Target, the ParE toxin of the Mesorhizobium parDE type II toxin-antitoxin system: MSRRVRFRPAARVDLRELYLYIADHASPAVAVAYVRRIRVACEKLEFMSRRGQPRDDLGYGIRTLPFEGRATIVYRIDDIGVQIARVFPAGRDYSSKDIPDET

Starting design, a 92-residue minibinder: DASASDKELVVTEGNVVLTMKRDGKDVTTTLKVNGEVAETFNLKQFKAHAGFAKSWVDDDNMEDMSEEEKAVTIALVELYKLYEKYIAPLLQ

Folding the sequences together gives this model.
Amino acid sequence: MSRRVRFRPAARVDLRELYLYIADHASPAVAVAYVRRIRVACEKLEFMSRRGQPRDDLGYGIRTLPFEGRATIVYRIDDIGVQIARVFPAGRDYSSKDIPDET
Amino acid sequence: DASASDKELVVTEGNVVLTMKRDGKDVTTTLKVNGEVAETFNLKQFKAHAGFAKSWVDDDNMEDMSEEEKAVTIALVELYKLYEKYIAPLLQ
């Protein structure tokens, strides 16, 4: 049980903002379901961590994975598992400055 | 730590204080950290934040949170339970 998927603070903020947006524009039930599907997709990266596009320009070991046309999961593979760095809304421009190093 | 009435709910978790006040049908929640107001929510916003917080608690995903993040998350969930018991029935 030493390996797992972890969410960085910035990714938790991103998920909260996605939740709030969907809850406001559809319903809390739709928002919970969507955020839960994102979390499931993130957890699968423990086993399929290389499926995302390598993005070393964004940082060491960074990969991106689109999700349902609405979000991009930005994550890093390290020695102990997968860190979810950000979850951006689809179509959002971003750079290495938008993906803070975690310590 | 909590106090509750039909007009005011207060939840304290470490350095975090959530206060919900009801004035008729108007409900406002204030988040304070170290005695300073960090955020104010209307009822819709509060419910959404509490729902999101509850998803992290239910899935046991809090181990990577800072102590302050944990405190806010726990306090939101606790305040929602008090809201359901003491304030929600008065808004129906």
């Amino acid at each position: 049980m030493s390996r797992r998927v972890r969410f960085r603070p910035a990714a938790r903020v991103d998920l909260r903002e996605l939740y709030l947006y969907i809850a406001d524009h559809a319903s809390p039930a739709v928002a919970v379901a969507y955020v839960r599907r994102i979390r499931v997709a993130c957890e699968k990266l423990e086993f399929m961590s290389r499926r995302g596009q390598p993005r070393d320009d964004l940082g060491y070991g960074i990969r991106t994975l689109p999700f349902e046309g609405r979000a991009t999961i930005v994550y890093r593979i390290d020695d102990i598992g997968v860190q979810i760095a950000r979850v951006f809304p689809a179509g959002r421009d971003y750079s290495s400055k938008d993906i803070p190093d975690e310590t | 730590d909590a106090s509750a009435s039909d007009k005011e709910l207060v939840v304290t978790e470490g350095n975090v204080v959530l206060t919900m006040k009801r004035d008729g049908k108007d409900v406002t929640t204030t988040l304070k950290v170290n005695g300073e107001v960090a955020e104010t929510f209307n009822l819709k916003q509060f419910k959404a934040h509490a729902g999101f917080a509850k998803s992290w608690v239910d899935d046991d995903n809090m181990e990577d949170m800072s102590e302050e993040e944990k405190a806010v998350t726990i306090a939101l969930v606790e305040l929602y339970k008090l809201y359901e018991k003491y304030i929600a029935p008065l808004l129906q």

The site is an arginine-rich face of ParE, formed by the helical stretch from R12 to R39 and the loop and strand at the N-terminus. On the binder's first helix, K44 forms a salt bridge with target D24 and H49 rests on target L20, while F52, S55, W56 and D59 line the same face. The following loop reaches target R4, R6 and R12, and E69 on the second helix also meets R12. All structures and binding outcomes here come from computer prediction, not from experiment. Each step makes one edit to the binder and is compared with the running best.

Q: Binder E63, in the loop, lies against target R4 and forms a salt bridge with it. Is predicted binding enhanced by the E63->W variant?

A: Yes, enhanced, and this becomes the running best. W63 lies against target R4 and R6. Binder D64 gives up its salt bridge to R4 but gains one to R12, plus a hydrogen bond to the backbone of target F7. A broad aromatic ring suits arginine side chains, so the benefit may come from that packing together with the rearranged D64.

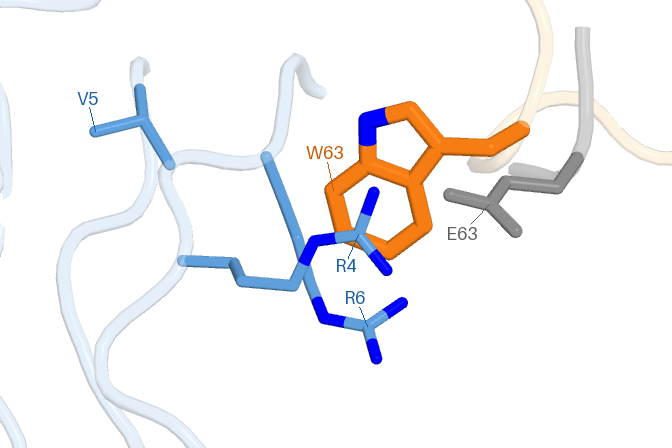
E63->W near target R4, V5 and R6, with the old side chain in gray, the new one in orange and target residues in blue. Here and below, any dashes link polar atoms that lie close in one sampled model; the text follows the consensus of the predictions, so the two can differ.

Q: Binder D59, on the first helix, touches target R36 and forms salt bridges with R36 and R39. Does D59->E render the binder less effective in the model?

A: Yes, less effective, so D59 stays. The variant cannot be placed on the target with confidence. Since the charge is the same, the extra methylene may put the carboxylate in a poorer position for the arginines.

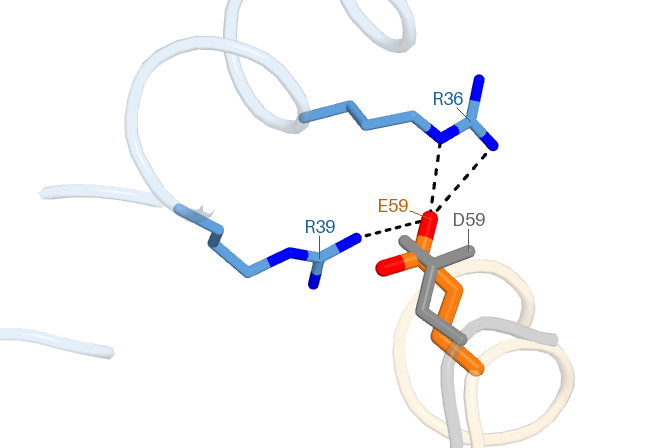
D59->E beside target R36 and R39.

Q: Binder W56, on the first helix, nestles against target F7, R12, L15 and R39. What is the predicted binding outcome of W56->D?

A: Greatly impaired binding, and the edit is dropped. No reliable pose emerges. A short, charged side chain may be costly to bury near the nonpolar F7 and L15, even with arginines close by.

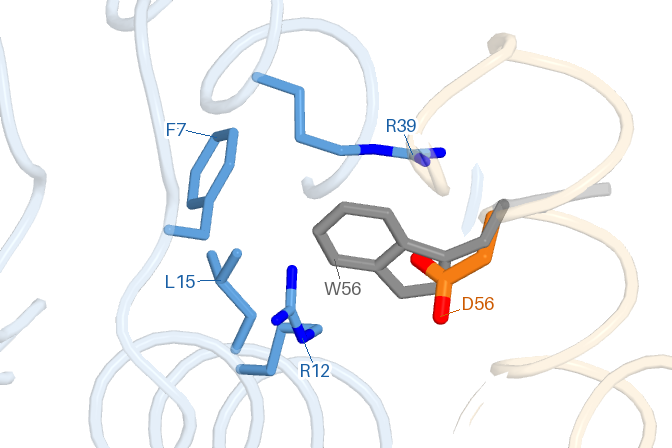
W56->D, with the variant laid onto the earlier pose, among target F7, R12, L15 and R39.

Q: Binder S55, on the first helix, has a backbone hydrogen bond to target R39. Would you expect S55->L to help this binder engage the target?

A: Yes, it is predicted to help greatly, and L55 joins W63 in the running best. The leucine settles against target V35, R36 and R39, and binder D59 now also leans on R39. Leucine probably fills space that serine leaves open, meeting the valine and the nonpolar stems of the arginines. It also favors a helix more than serine does.

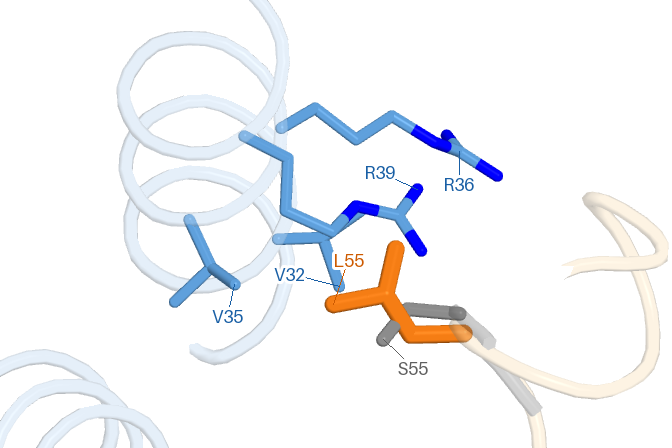
S55->L beside target V32, V35, R36 and R39.

Q: Binder E69, on the second helix, rests against target R12 and forms a salt bridge with it. Does the E69->V variant enhance predicted binding?

A: No, it is sharply diminished, and E69 stays. The model finds no dependable arrangement for the pair. Valine is short and uncharged, so loss of the salt bridge is a likely cause.

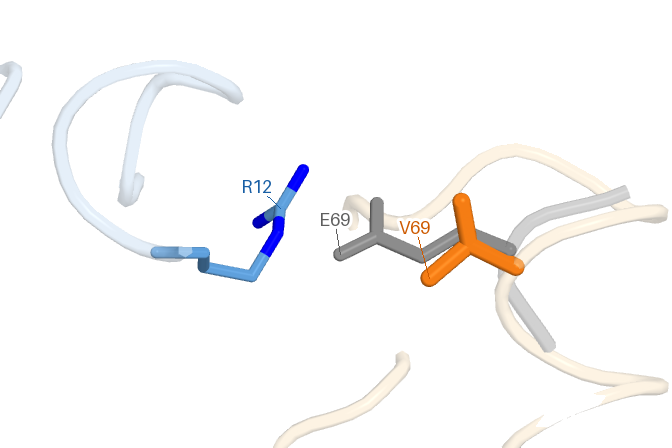
E69->V next to target R12.

Q: In the running best, binder D59 pairs its charge with target R36 and R39 and leans on R39. Does D59->P make the modelled binder less effective?

A: Yes, far less effective in the model, and it is set aside. P59 keeps no lasting contact with the target, and binder L55 loses touch with R39. Proline removes the negative charge and may also distort the end of the helix.

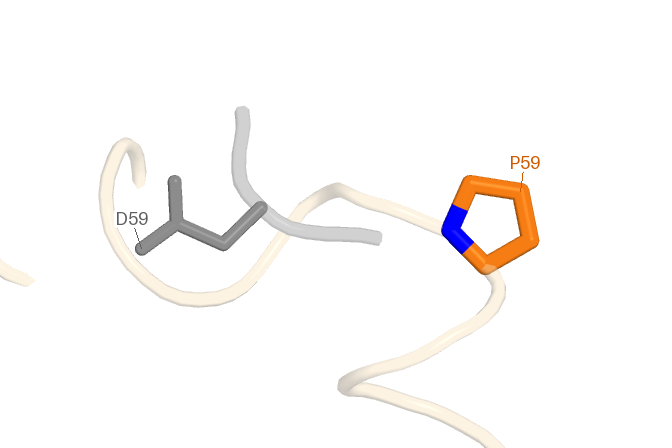
D59->P, with the old binder laid onto the new pose and no target residue near enough to draw.

Q: Starting again from binder D59 and its salt bridges to target R36 and R39, how would you characterise the computed outcome of D59->Y?

A: Much impaired predicted binding, so the running best stands. Y59 hydrogen-bonds to R36 and lies against R39. Binder L55 gains contact with target Y19 and trades its packing on R39 for a backbone hydrogen bond, while binder D64 leaves target R6. The neutral ring reaches both arginines, but apparently cannot make up for the lost charge pairing.

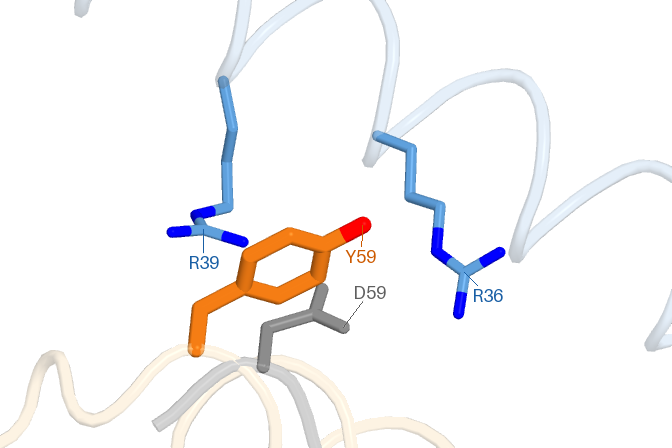
D59->Y beside target R36 and R39.

Q: Would you expect D59->S, a small polar replacement for the binder aspartate that bridges target R36 and R39, to help engagement?

A: No, it is predicted to hinder engagement severely, and it is not kept. S59 only grazes R39, and binder L55 shifts as it does with tyrosine. Small size and polarity seem insufficient without the carboxylate.

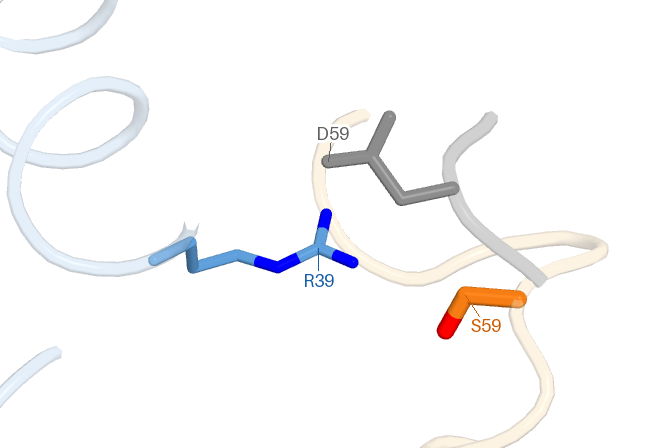
D59->S near target R39, with the old binder laid onto the new pose.

Q: Binder W63 lies against target R4 and R6. Is binding enhanced in the prediction for W63->R?

A: No, predicted binding is greatly diminished, and W63 remains. R63 brings a positive charge close to target R4, so repulsion probably adds to the loss of aromatic packing. Further off, binder L55 and D59 no longer lean on target R39, and D59 loses its salt bridge to R36.

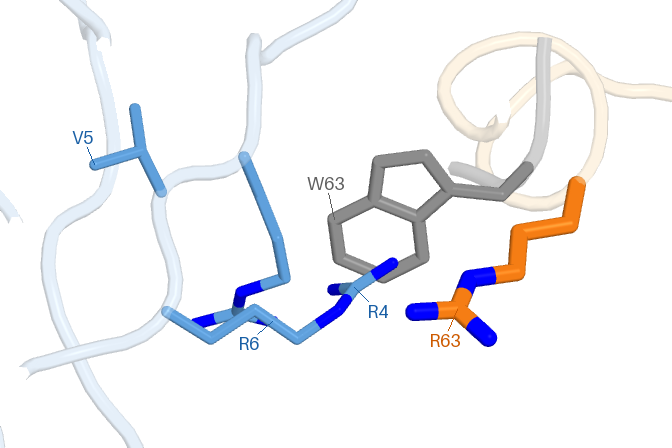
W63->R near target R4, V5 and R6.

Q: Binder E69 both touches target R12 and pairs with its charge. Is E69->W predicted to render the binder less effective?

A: Yes, much less effective, and the edit is discarded. Where the variant sits is uncertain. Tryptophan suits the arginines facing position 63, but here it would replace a salt bridge that seems harder to spare.

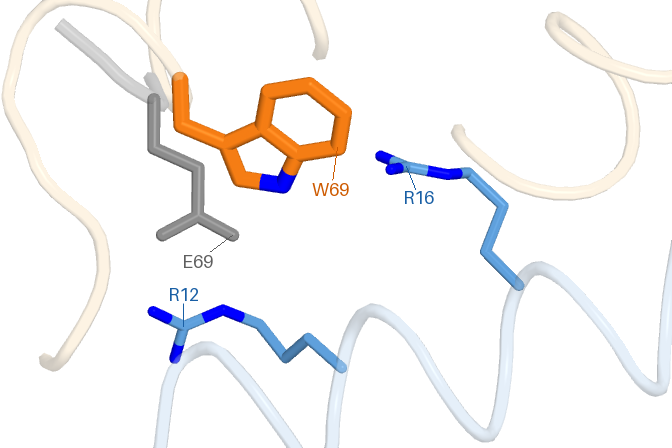
E69->W near target R12 and R16.

Q: Binder F52, on the first helix, sits against target L15, R16 and Y19. What binding outcome is computed for F52->K?

A: Severely impaired binding, so F52 is retained. The prediction gives no trustworthy placement. Lysine would remove the ring from a largely nonpolar patch and bring a positive charge toward R16, and either could be costly.

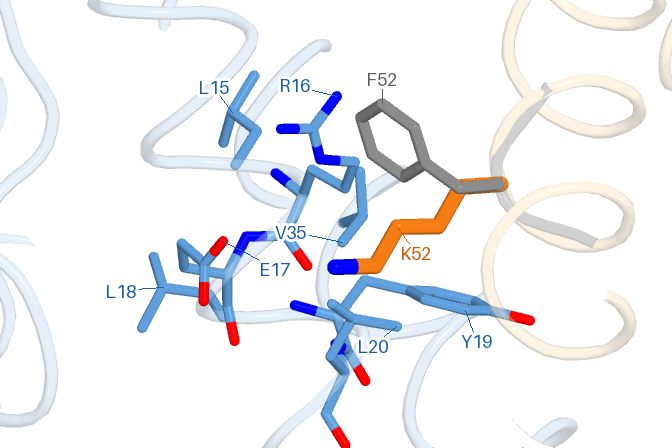
F52->K, with the variant laid onto the earlier pose, near target L15, R16, Y19, L20 and V35.

Q: Would you expect F52->L, which keeps a nonpolar binder side chain facing target L15, R16 and Y19, to help engagement?

A: No, the model expects it to hinder engagement greatly, and F52 again stays. This pose is also unresolved. Taken with lysine, the result suggests that the patch needs the size or flat aromatic face of phenylalanine, beyond mere hydrophobicity.

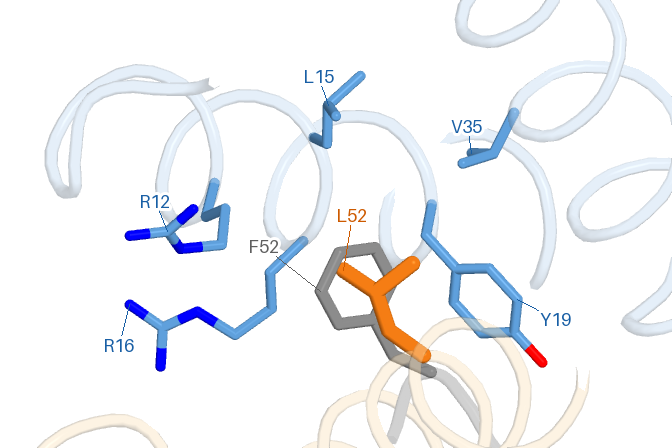
F52->L among target R12, L15, R16, Y19 and V35.

Q: Binder E69 still holds its salt bridge and close contact with target R12. Is modelled binding enhanced by E69->H?

A: No, strongly diminished, and the running best is unchanged. H69 touches R12 but makes no salt bridge. Binder L55 and D59 also stop leaning on target R39, and D59 loses its bridge to R36. Contact with R12 seems a poor substitute for an opposite charge.

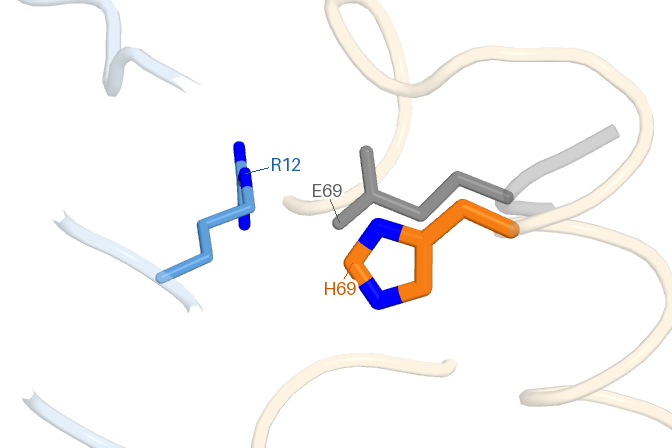
E69->H next to target R12.

Q: E69->K reverses the charge of the binder residue paired with target R12. Does it make the binder less effective in the prediction?

A: Yes, far less effective, and it is not carried forward. The model cannot settle on a binding position. An attraction to R12 presumably becomes a repulsion.

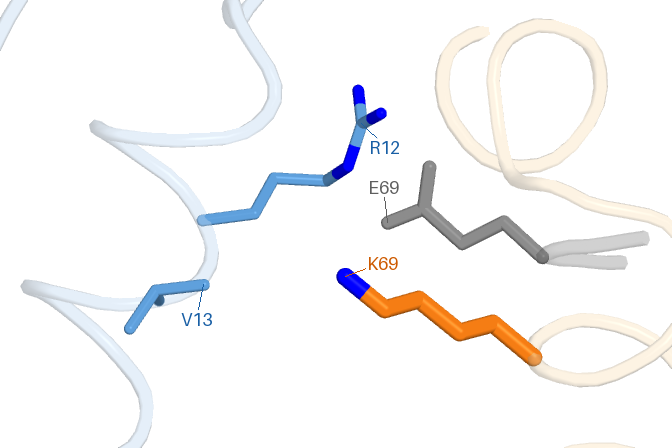
E69->K near target R12 and V13.

Q: Binder W56 fills the space beside target F7, R12, L15 and R39. How would you characterise the predicted outcome of W56->Q?

A: Greatly improved predicted binding, and Q56 joins L55 and W63 in the running best. Q56 hydrogen-bonds to target R39, and binder N61 now both hydrogen-bonds to R39 and rests against it. Binder L55 and D59 let go of R39, leaving D59 paired with R36.

The new polar network around R39 may be worth more than the tryptophan's packing. Glutamine is neutral and longer than aspartate, which could explain their opposite outcomes, although aspartate was tried before L55 was present.

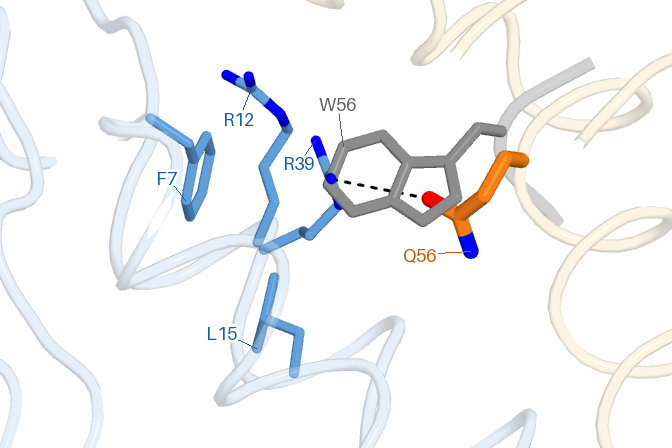
W56->Q among target F7, R12, L15 and R39.

Q: Binder D60, in the loop, only brushes target M1 and R3. Would you expect D60->P to help the binder engage?

A: No, it is predicted to hinder engagement badly, so D60 stays. P60 has no persistent target contact, and the binder adopts a different pose. Such faint original contacts do not explain the loss, but proline may change the shape of the loop.

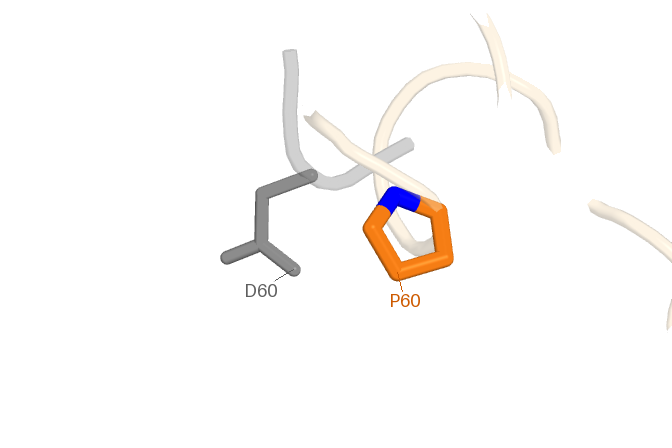
D60->P, with the old binder laid onto the new pose and no target residue within drawing range.

Q: Binder D59 now forms a salt bridge with target R36 alone. Is predicted binding enhanced by the D59->M variant?

A: No, heavily diminished, and D59 is kept. M59 lies along target R36 and R39, and binder L55 gains contact with target Y19. As with tyrosine, added packing apparently fails to repay the loss of the charge pair.

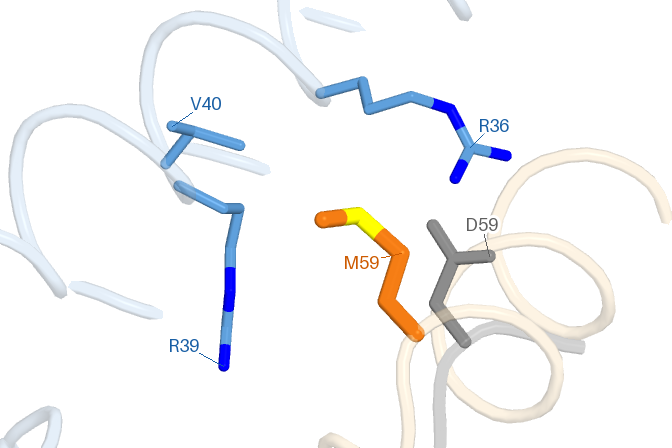
D59->M beside target R36, R39 and V40.

Q: With Q56 in place, binder E69 still touches target R12 and forms its salt bridge. Does E69->L render the modelled binder less effective?

A: Yes, less effective, so the edit is dropped. L69 scarcely reaches R12. Binder N61, D64 and M65 make new contacts with that arginine, including a salt bridge from D64, which loses its backbone hydrogen bond there. Binder Q56 also loses its hydrogen bond to target R39. The loop may partly compensate, since this setback is milder than the others at position 69, though those start from a different running best.

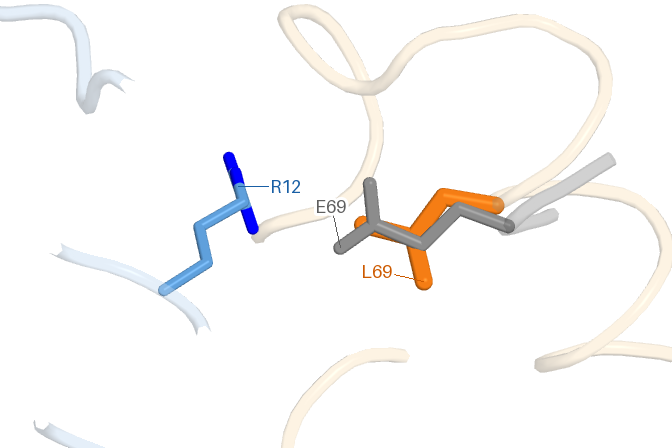
E69->L next to target R12.

Q: Binder D60 makes only glancing contact with target M1 and R3. What is the computed binding outcome of D60->E?

A: Greatly impaired binding, and D60 remains. E60 holds no stable target contact and the pose shifts. Binder A48, F52 and L55 gain contacts with target Y19, but H49 leaves target L20, F52 leaves L15, and Q56 loses its hydrogen bond to R39. Because both proline and glutamate move the binder, aspartate may help set the loop's geometry, though its own contacts do not show this.

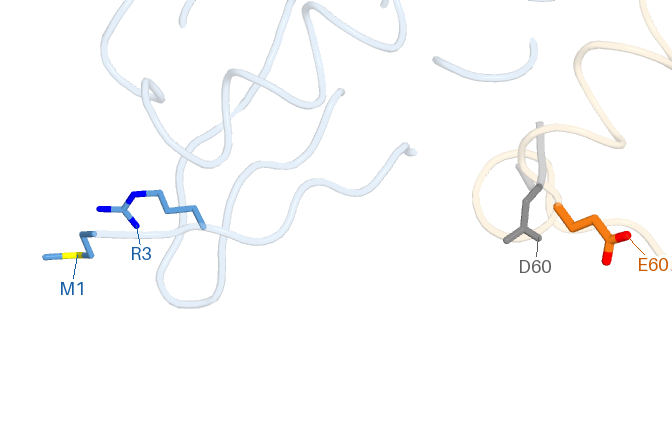
D60->E near target M1 and R3.

The best design overall carries E63->W, S55->L and W56->Q. It is predicted to bind far better than the start, and its interface is modelled with confidence.

Final design: DASASDKELVVTEGNVVLTMKRDGKDVTTTLKVNGEVAETFNLKQFKAHAGFAKLQVDDDNMWDMSEEEKAVTIALVELYKLYEKYIAPLLQ

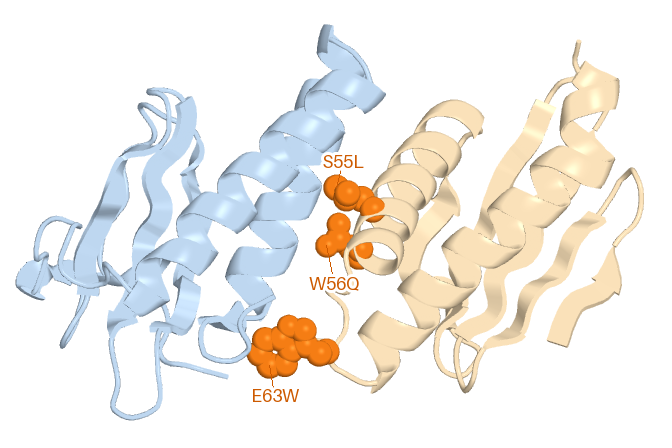
The whole final complex, with the target in pale blue, the binder in pale orange and the side chains that differ from the start as orange spheres.

On the target's helices, the predictions favor an aromatic ring at binder position 52, against L15, R16 and Y19, and a nonpolar leucine at 55, against V32, V35 and R36. Target R39 suits neutral hydrogen-bonding partners, Q56 supported by N61. Target R36 and R12 call for acids, the short D59 and the longer E69 respectively. The target's N-terminus favors a broad aromatic at 63, which ends up against M1, R3 and R6. Binder K44, H49 and D64 also contribute contacts, to target D24, L20 and the F7 and R12 region, but are never varied.

The predictions argue against positive charges at 52, 63 or 69, aspartate at 56, leucine at 52, and trading the acids at 59 and 69 for packing alone. They also disfavor proline at 59 or 60, and even lengthening either aspartate to glutamate.